Engineer: What is the target, and where is the site?

Analyst: It is a cold shock protein from Nitrobacteraceae. A 94-residue helical minibinder is modelled against its aromatic-rich strands and neighbouring loops.

Engineer: The target sequence is: MATGIVKWFSATKGYGFIKPDDGEADVFVHIRSVEKAGYTSLAEGARISFERKTGSSGKVSADNLRIG

The starting binder is: SNYERMFAHLEPMELLDVAVEGFYEAMATESAREARRIFRKVRGAGRVLLRQVRRARRRLPDDSPEVKRLGALLNGALFMRDEVRERWLALAAQ

This is the structural model for those sequences.
């Protein structure tokens, strides 16, 4: 479980980035993960909890999101 | 491939846009052949972005804001590429 701030998100583009609190690389977030969590978008500056989902080639996306 | 030549002058964010739009296209099609073409397109965008990252790393430290920004964009593009590949393979297995 990781925490951070929504850096920006575009529902039109279908993705955005989270700035993690641990100083590691900004984390890509796709709108499918946002919708899975029950949200329609993410507000810039919102505090957010997430897990780093590692894909088949080791690339990372934010998943299991919770605002607040 | 011709996709790499086609995308050679795109900005980094535009390359990520190609990958995300490719994902939507891949999810919308029921054709394994079309999904394979979309995968090749997204793979091409990822390859161009990787080249841009490598070029930046020759000029700048790995912890610089620009290298970090490009790396995050590349990670997103490659994550989407893998999702497109999974969609293609799922369709091909039907």
């Amino acid at each position: 479980m990781a925490t951070g701030i929504v850096k920006w998100f575009s529902a039109t583009k279908g993705y955005g980035f989270i700035k993690p609190d641990d100083g590691e690389a900004d984390v890509f977030v796709h709108i499918r993960s946002v919708e899975k969590a029950g949200y329609t978008s993410l507000a810039e500056g919102a505090r957010i909890s997430f897990e780093r989902k590692t894909g088949s080639s080791g690339k990372v996306s934010a998943d299991n999101l919770r605002i607040g | 491939s011709n996709y790499e030549r086609m995308f050679a002058h795109l900005e980094p964010m535009e390359l990520l846009d190609v990958a995300v739009e490719g994902f939507y296209e891949a999810m919308a099609t029921e054709s394994a052949r079309e999904a394979r073409r979309i995968f090749r397109k997204v793979r091409g965008a990822g390859r161009v972005l990787l080249r841009q990252v490598r070029r930046a790393r020759r000029r700048l430290p790995d912890d610089s804001p620009e290298v970090k920004r490009l790396g995050a964009l590349l990670n997103g593009a490659l994550f989407m590429r893998d999702e497109v590949r999974e969609r293609w393979l799922a369709l091909a297995a039907q």

How do they meet?

Analyst: Binder helices 2 and 4 cover target Trp8, Tyr15, Phe17, Phe28 and His30, with polar contacts around them. Every structure and outcome here is predicted rather than measured. Each round mutates the template, the best design so far.

Engineer: What about binder Val20 to Phe and Arg81 to Met?

Analyst: Val20 rests on target Tyr15 and Phe28, while Arg81 grazes target Ser57. The pair is predicted to diminish binding sharply. No reliable pose emerges; phenylalanine may overfill valine's space.

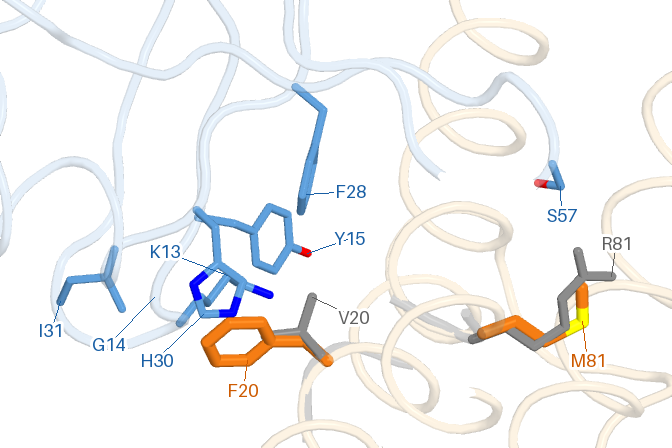
Val20 to Phe and Arg81 to Met near target Tyr15, Phe28 and Ser57, with old side chains gray, new ones orange and target residues blue. Dashes in these pictures mark polar contacts in a single prediction; the description keeps to bonds found in a majority of the models.

Engineer: Met27 to Phe and Phe79 to His?

Analyst: Met27 brushes target Arg32; Phe79 covers target Gly55, Lys59, Val60 and Ser61. This is a far poorer predicted binder. His79 meets target Phe28 and hydrogen-bonds to Ser61 but drops the other contacts, suggesting that broad packing matters.

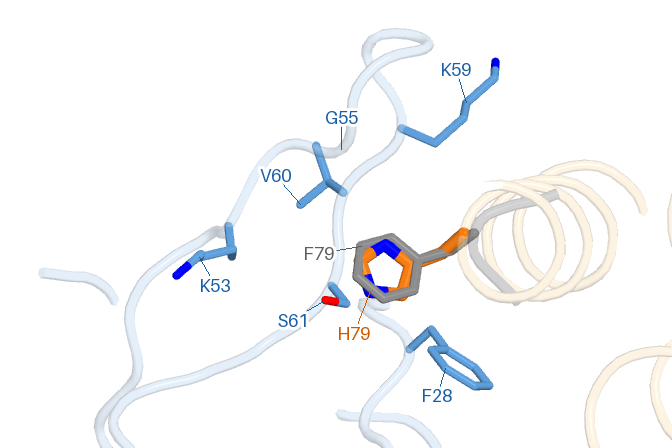
Phe79 to His near target Phe28, Lys59 and Ser61.

Engineer: Val42 to Ala and Arg43 to Gln?

Analyst: Both sit in helix 3, without lasting target contact. The mutations are predicted to boost binding and enter the template. Neither new residue engages the target, so contacts don't explain the gain.

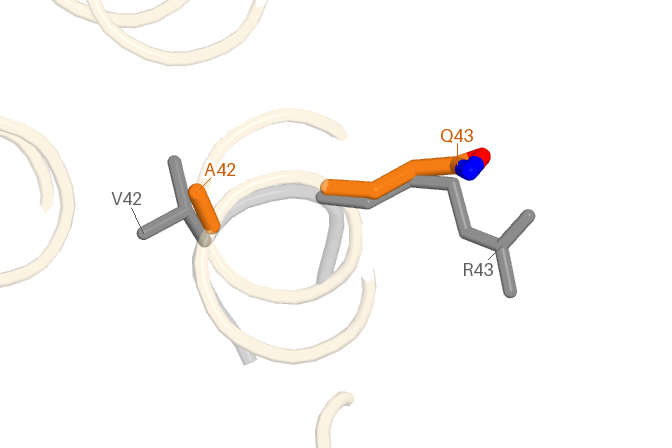
Val42 to Ala and Arg43 to Gln, with no target residue nearby.

Engineer: Asp17 to Leu, Val20 to Leu and Asn75 to Asp?

Analyst: Asp17 salt-bridges target Lys13 and hydrogen-bonds to target Tyr15, which Val20 also touches. Asn75 hydrogen-bonds to the backbone of target Val60. The calculation strongly disfavors the set, finding no dependable pose. Losing Asp17's polar partnerships could contribute.

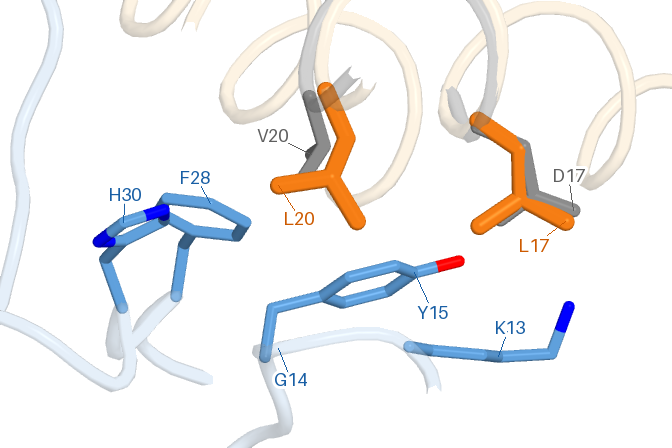
Val20 to Leu and Asp17 to Leu, overlaid on the earlier pose near target Lys13 and Tyr15.

Engineer: Phe7 to Leu, His9 to Pro and Glu86 to Asp?

Analyst: Only Glu86 reaches the target, skimming its Ser56. The variant is predicted to bind more weakly. Asp86 loses that touch, and proline, lacking a backbone hydrogen-bond donor, may unsettle helix 1.

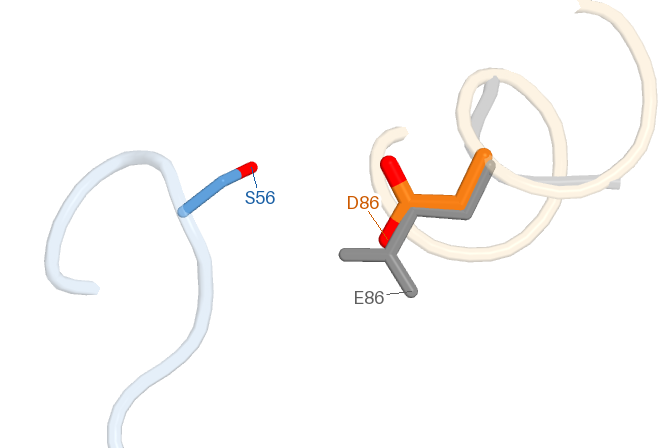
Glu86 to Asp near target Ser56.

Engineer: Phe23 to Tyr, Ala72 to Leu and Glu83 to Ser?

Analyst: Phe23 lies against target His30 and Arg32, and Ala72 against target Phe17; Glu83 has no steady partner. Together they are predicted to be very damaging. Tyr23 keeps its contacts and Leu72 adds target Asp26, but binder Leu16 and Val20 lose some aromatic packing. Extra bulk may shift the fit.

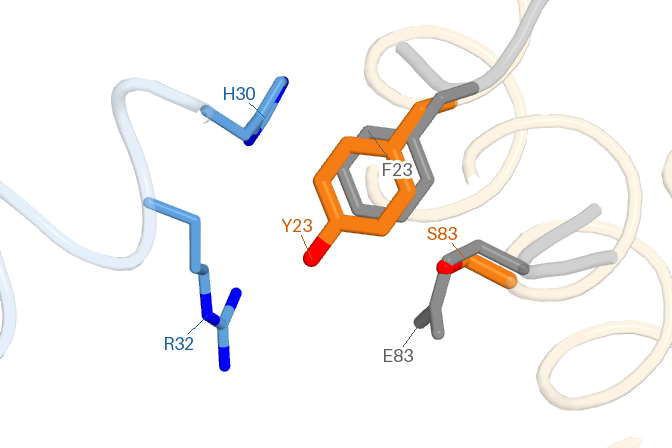
Phe23 to Tyr and Glu83 to Ser, with target His30 and Arg32.

Engineer: Phe7 to Leu, Tyr24 to Asp and Glu86 to Asp?

Analyst: Tyr24 leans on target His30, Glu86 skims target Ser56, and Phe7 is off the interface. This better predicted binder becomes the template. Asp24 only grazes His30, while binder Met27 settles against target Arg32. The other two mutations also appeared in the disfavored proline variant, so Asp24 plausibly helps, perhaps by relieving crowding or suiting the nearby positive charge, but it is not isolated.

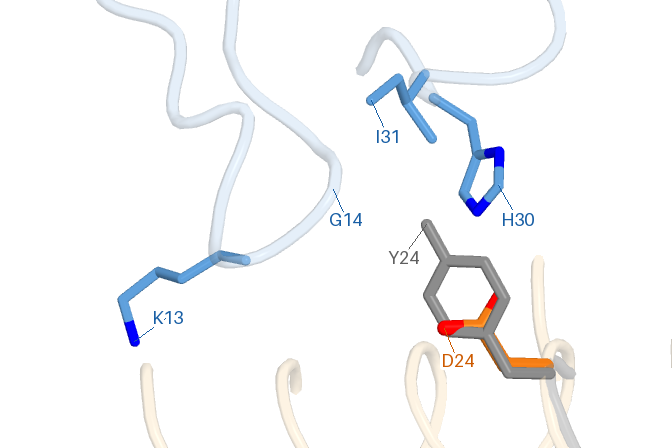
Tyr24 to Asp near target His30 and Ile31.

Engineer: Met13 to Glu, Met80 to Ile and Ala90 to Glu?

Analyst: Met13 contacts target Trp8 and Lys13, Met80 contacts target Phe28 and His30, and Ala90 is uninvolved. The set is predicted to be tolerated, without gain, so the template stays. Ile80 preserves the hydrophobic packing. Glu13 loses methionine's contacts, possibly offset by a new salt bridge from binder Asp24 to target Arg32.

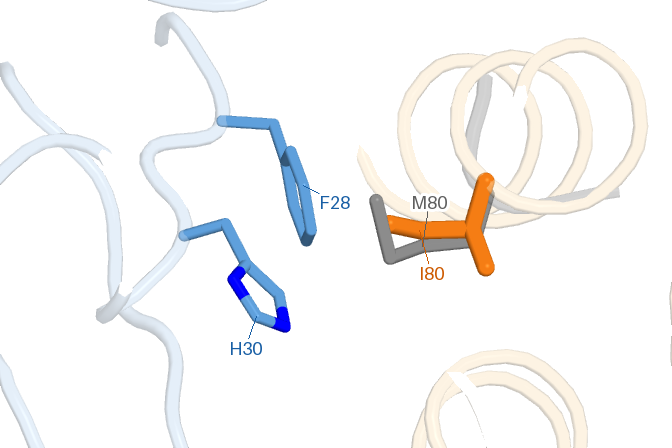
Met80 to Ile beside target Phe28 and His30.

Engineer: Met13 to Gln, Phe23 to Tyr and Asn75 to His?

Analyst: On the target, Met13 meets Trp8 and Lys13, Phe23 meets His30 and Arg32, and Asn75 meets Lys59 and Val60. The calculation disfavors this combination. Gln13 gains a hydrogen bond to target Tyr15, but His75 loses the backbone bond and binder Met27 leaves target Arg32, which may outweigh it.

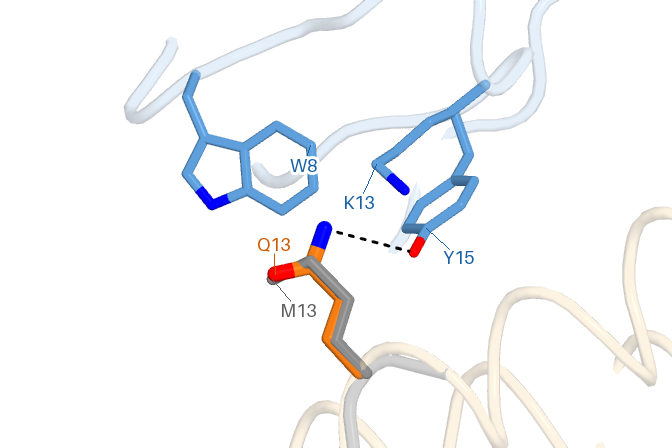
Met13 to Gln among target Trp8, Lys13 and Tyr15.

Engineer: Met27 to Tyr and Phe79 to Ser?

Analyst: Met27 rests on target Arg32, and Phe79's patch now includes target Lys53. The variant is predicted to bind much more weakly. Both replacements make only glancing contact. New polar links from binder Asp24 and Glu83 apparently cannot replace the lost packing.

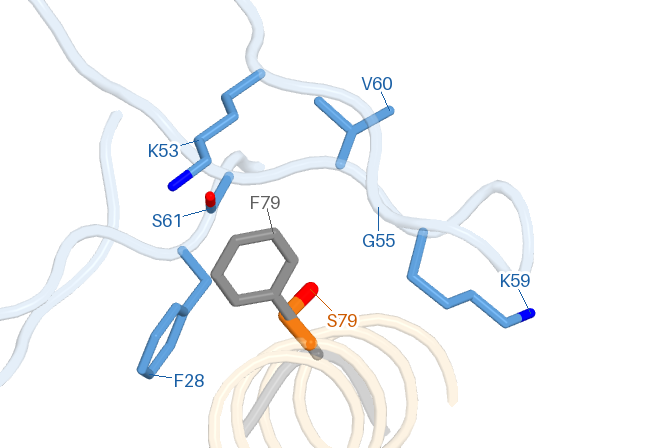
Phe79 to Ser near target Lys53, Lys59 and Val60.

Engineer: Leu16 to Met and Phe23 to Tyr?

Analyst: Leu16 spans target Tyr15, Phe17 and Phe28; Phe23 adjoins target His30 and Arg32. The pair is predicted to diminish binding. Tyr23 keeps its partners, but Met16 misses Phe17 and binder Asp17 loses its hydrogen bond. Branched leucine may fit better, although Tyr23 appears only in disfavored variants and could share the blame.

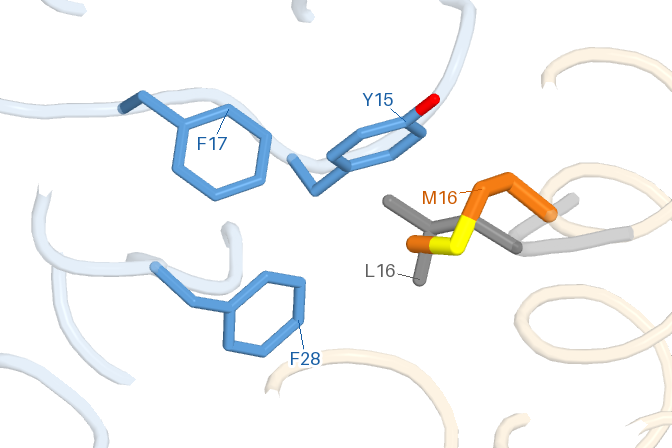
Leu16 to Met against target Tyr15, Phe17 and Phe28.

Engineer: Asn75 to Arg, Phe79 to Tyr and Met80 to Trp?

Analyst: Asn75 and Phe79 both contact target Lys59 and Val60, while Met80 covers target Phe28 and His30. This is a much poorer predicted binder, with no trustworthy pose. Three larger side chains may crowd helix 4 off the surface.

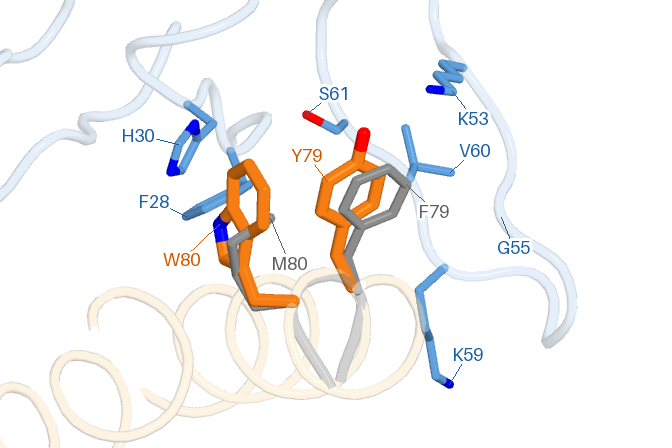
Phe79 to Tyr and Met80 to Trp, overlaid on the earlier pose near target Phe28, His30 and Val60.

Engineer: Leu16 to Lys, Phe23 to Leu and Ala72 to Leu?

Analyst: Leu16 and Ala72 share target Phe17, and Phe23 touches target His30 and Arg32. The mutations are predicted to be severely damaging, leaving the placement uncertain. Burying lysine's charge among aromatic rings is one likely cost.

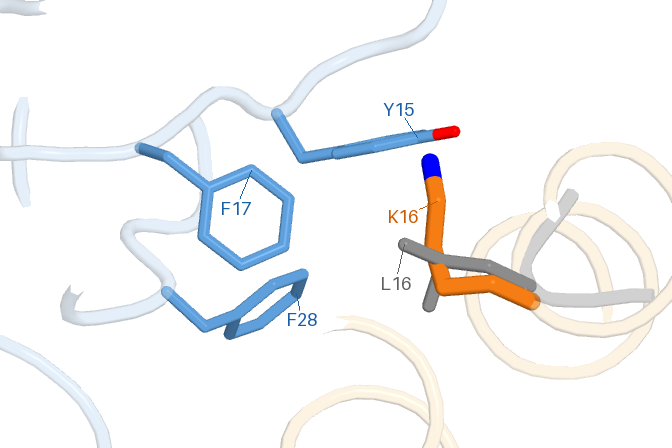
Leu16 to Lys, overlaid on the earlier pose near target Tyr15, Phe17 and Phe28.

Engineer: Ala72 to Ile, Leu73 to Ser and Met80 to Ser?

Analyst: Ala72 and Leu73 touch target Phe17; Met80 touches target Phe28 and His30. The calculation heavily disfavors the set. Ile72 keeps Phe17, Ser73 disengages, and Ser80 trades packing for a hydrogen bond to His30. Binder Phe79 also loses much of its patch. The serines probably leave the rings poorly covered.

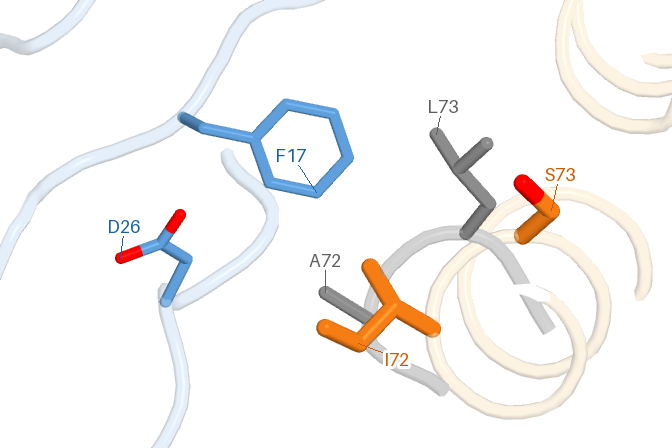
Ala72 to Ile and Leu73 to Ser near target Phe17 and Asp26.

Engineer: Asn75 to Phe and Met80 to Tyr?

Analyst: Asn75 bonds to the target backbone, and Met80 lies on target Phe28 and His30. The variant is predicted to bind far more weakly and has no convincing pose. Phenylalanine cannot make that hydrogen bond, and both rings may be too bulky.

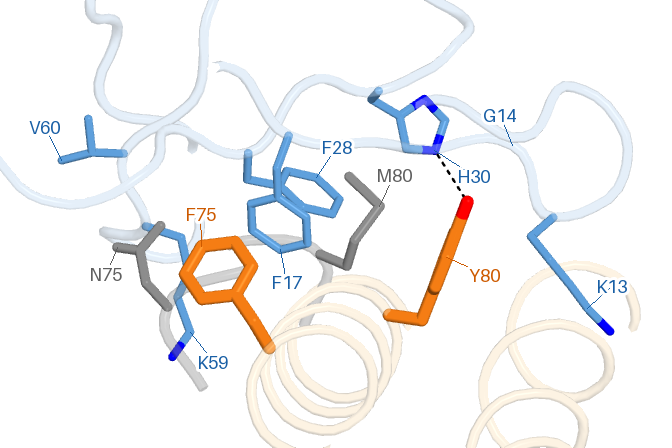
Met80 to Tyr and Asn75 to Phe near target Phe28, His30 and Val60.

Engineer: Asp17 to Val, Val20 to Trp and Phe23 to Gln?

Analyst: Asp17 pairs with target Lys13 and Tyr15, Val20 sits on target Tyr15 and Phe28, and Phe23 on target His30 and Arg32. The set is predicted to diminish binding greatly. With no settled pose, a lost salt bridge and an oversized tryptophan are only plausible causes.

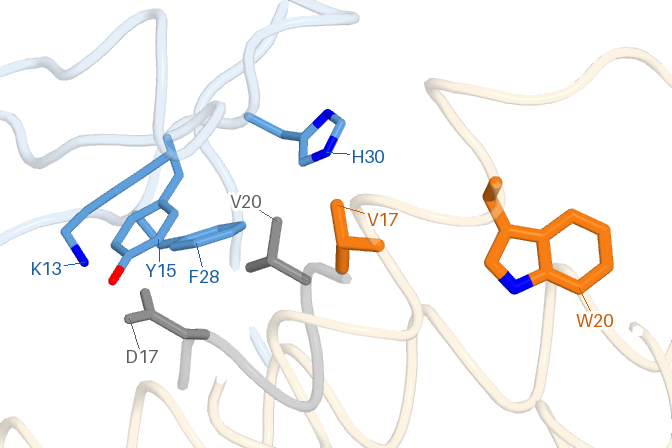
Val20 to Trp and Asp17 to Val, overlaid on the earlier pose near target Lys13, Tyr15 and Phe28.

Engineer: Which design comes out best?

Analyst: The one carrying Phe7 to Leu, Tyr24 to Asp, Val42 to Ala, Arg43 to Gln and Glu86 to Asp. It is a far better predicted binder than the start, with a confidently modelled interface.

Its sequence is: SNYERMLAHLEPMELLDVAVEGFDEAMATESAREARRIFRKAQGAGRVLLRQVRRARRRLPDDSPEVKRLGALLNGALFMRDEVRDRWLALAAQ

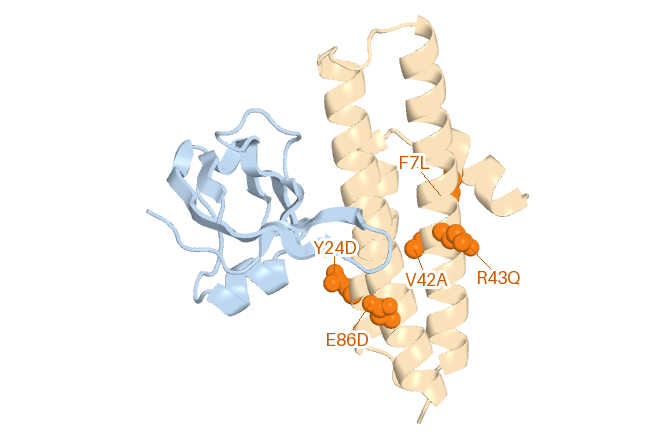
The final complex, with the target pale blue, the binder pale orange and mutated side chains as orange spheres.

Engineer: What does this target want from a binder?

Analyst: The predictions favor snug hydrophobic cover of its aromatic face by binder Leu16, Val20, Ala72 and Leu73, with methionine or isoleucine at 80. They favor phenylalanine at binder 23 and 79, Asp17 pairing with target Lys13 and Tyr15, and Asn75 bonding to the target backbone. Binder position 13 seems more forgiving, and the gains come from mutations at the rim or away from the interface.

Because the mutations come in groups, individual preferences remain inferences. The predictions argue against extra bulk at binder 20, 72, 75 and 80, charge at 16, hydrophobic replacements at 17, and smaller polar residues at 73, 79 and 80.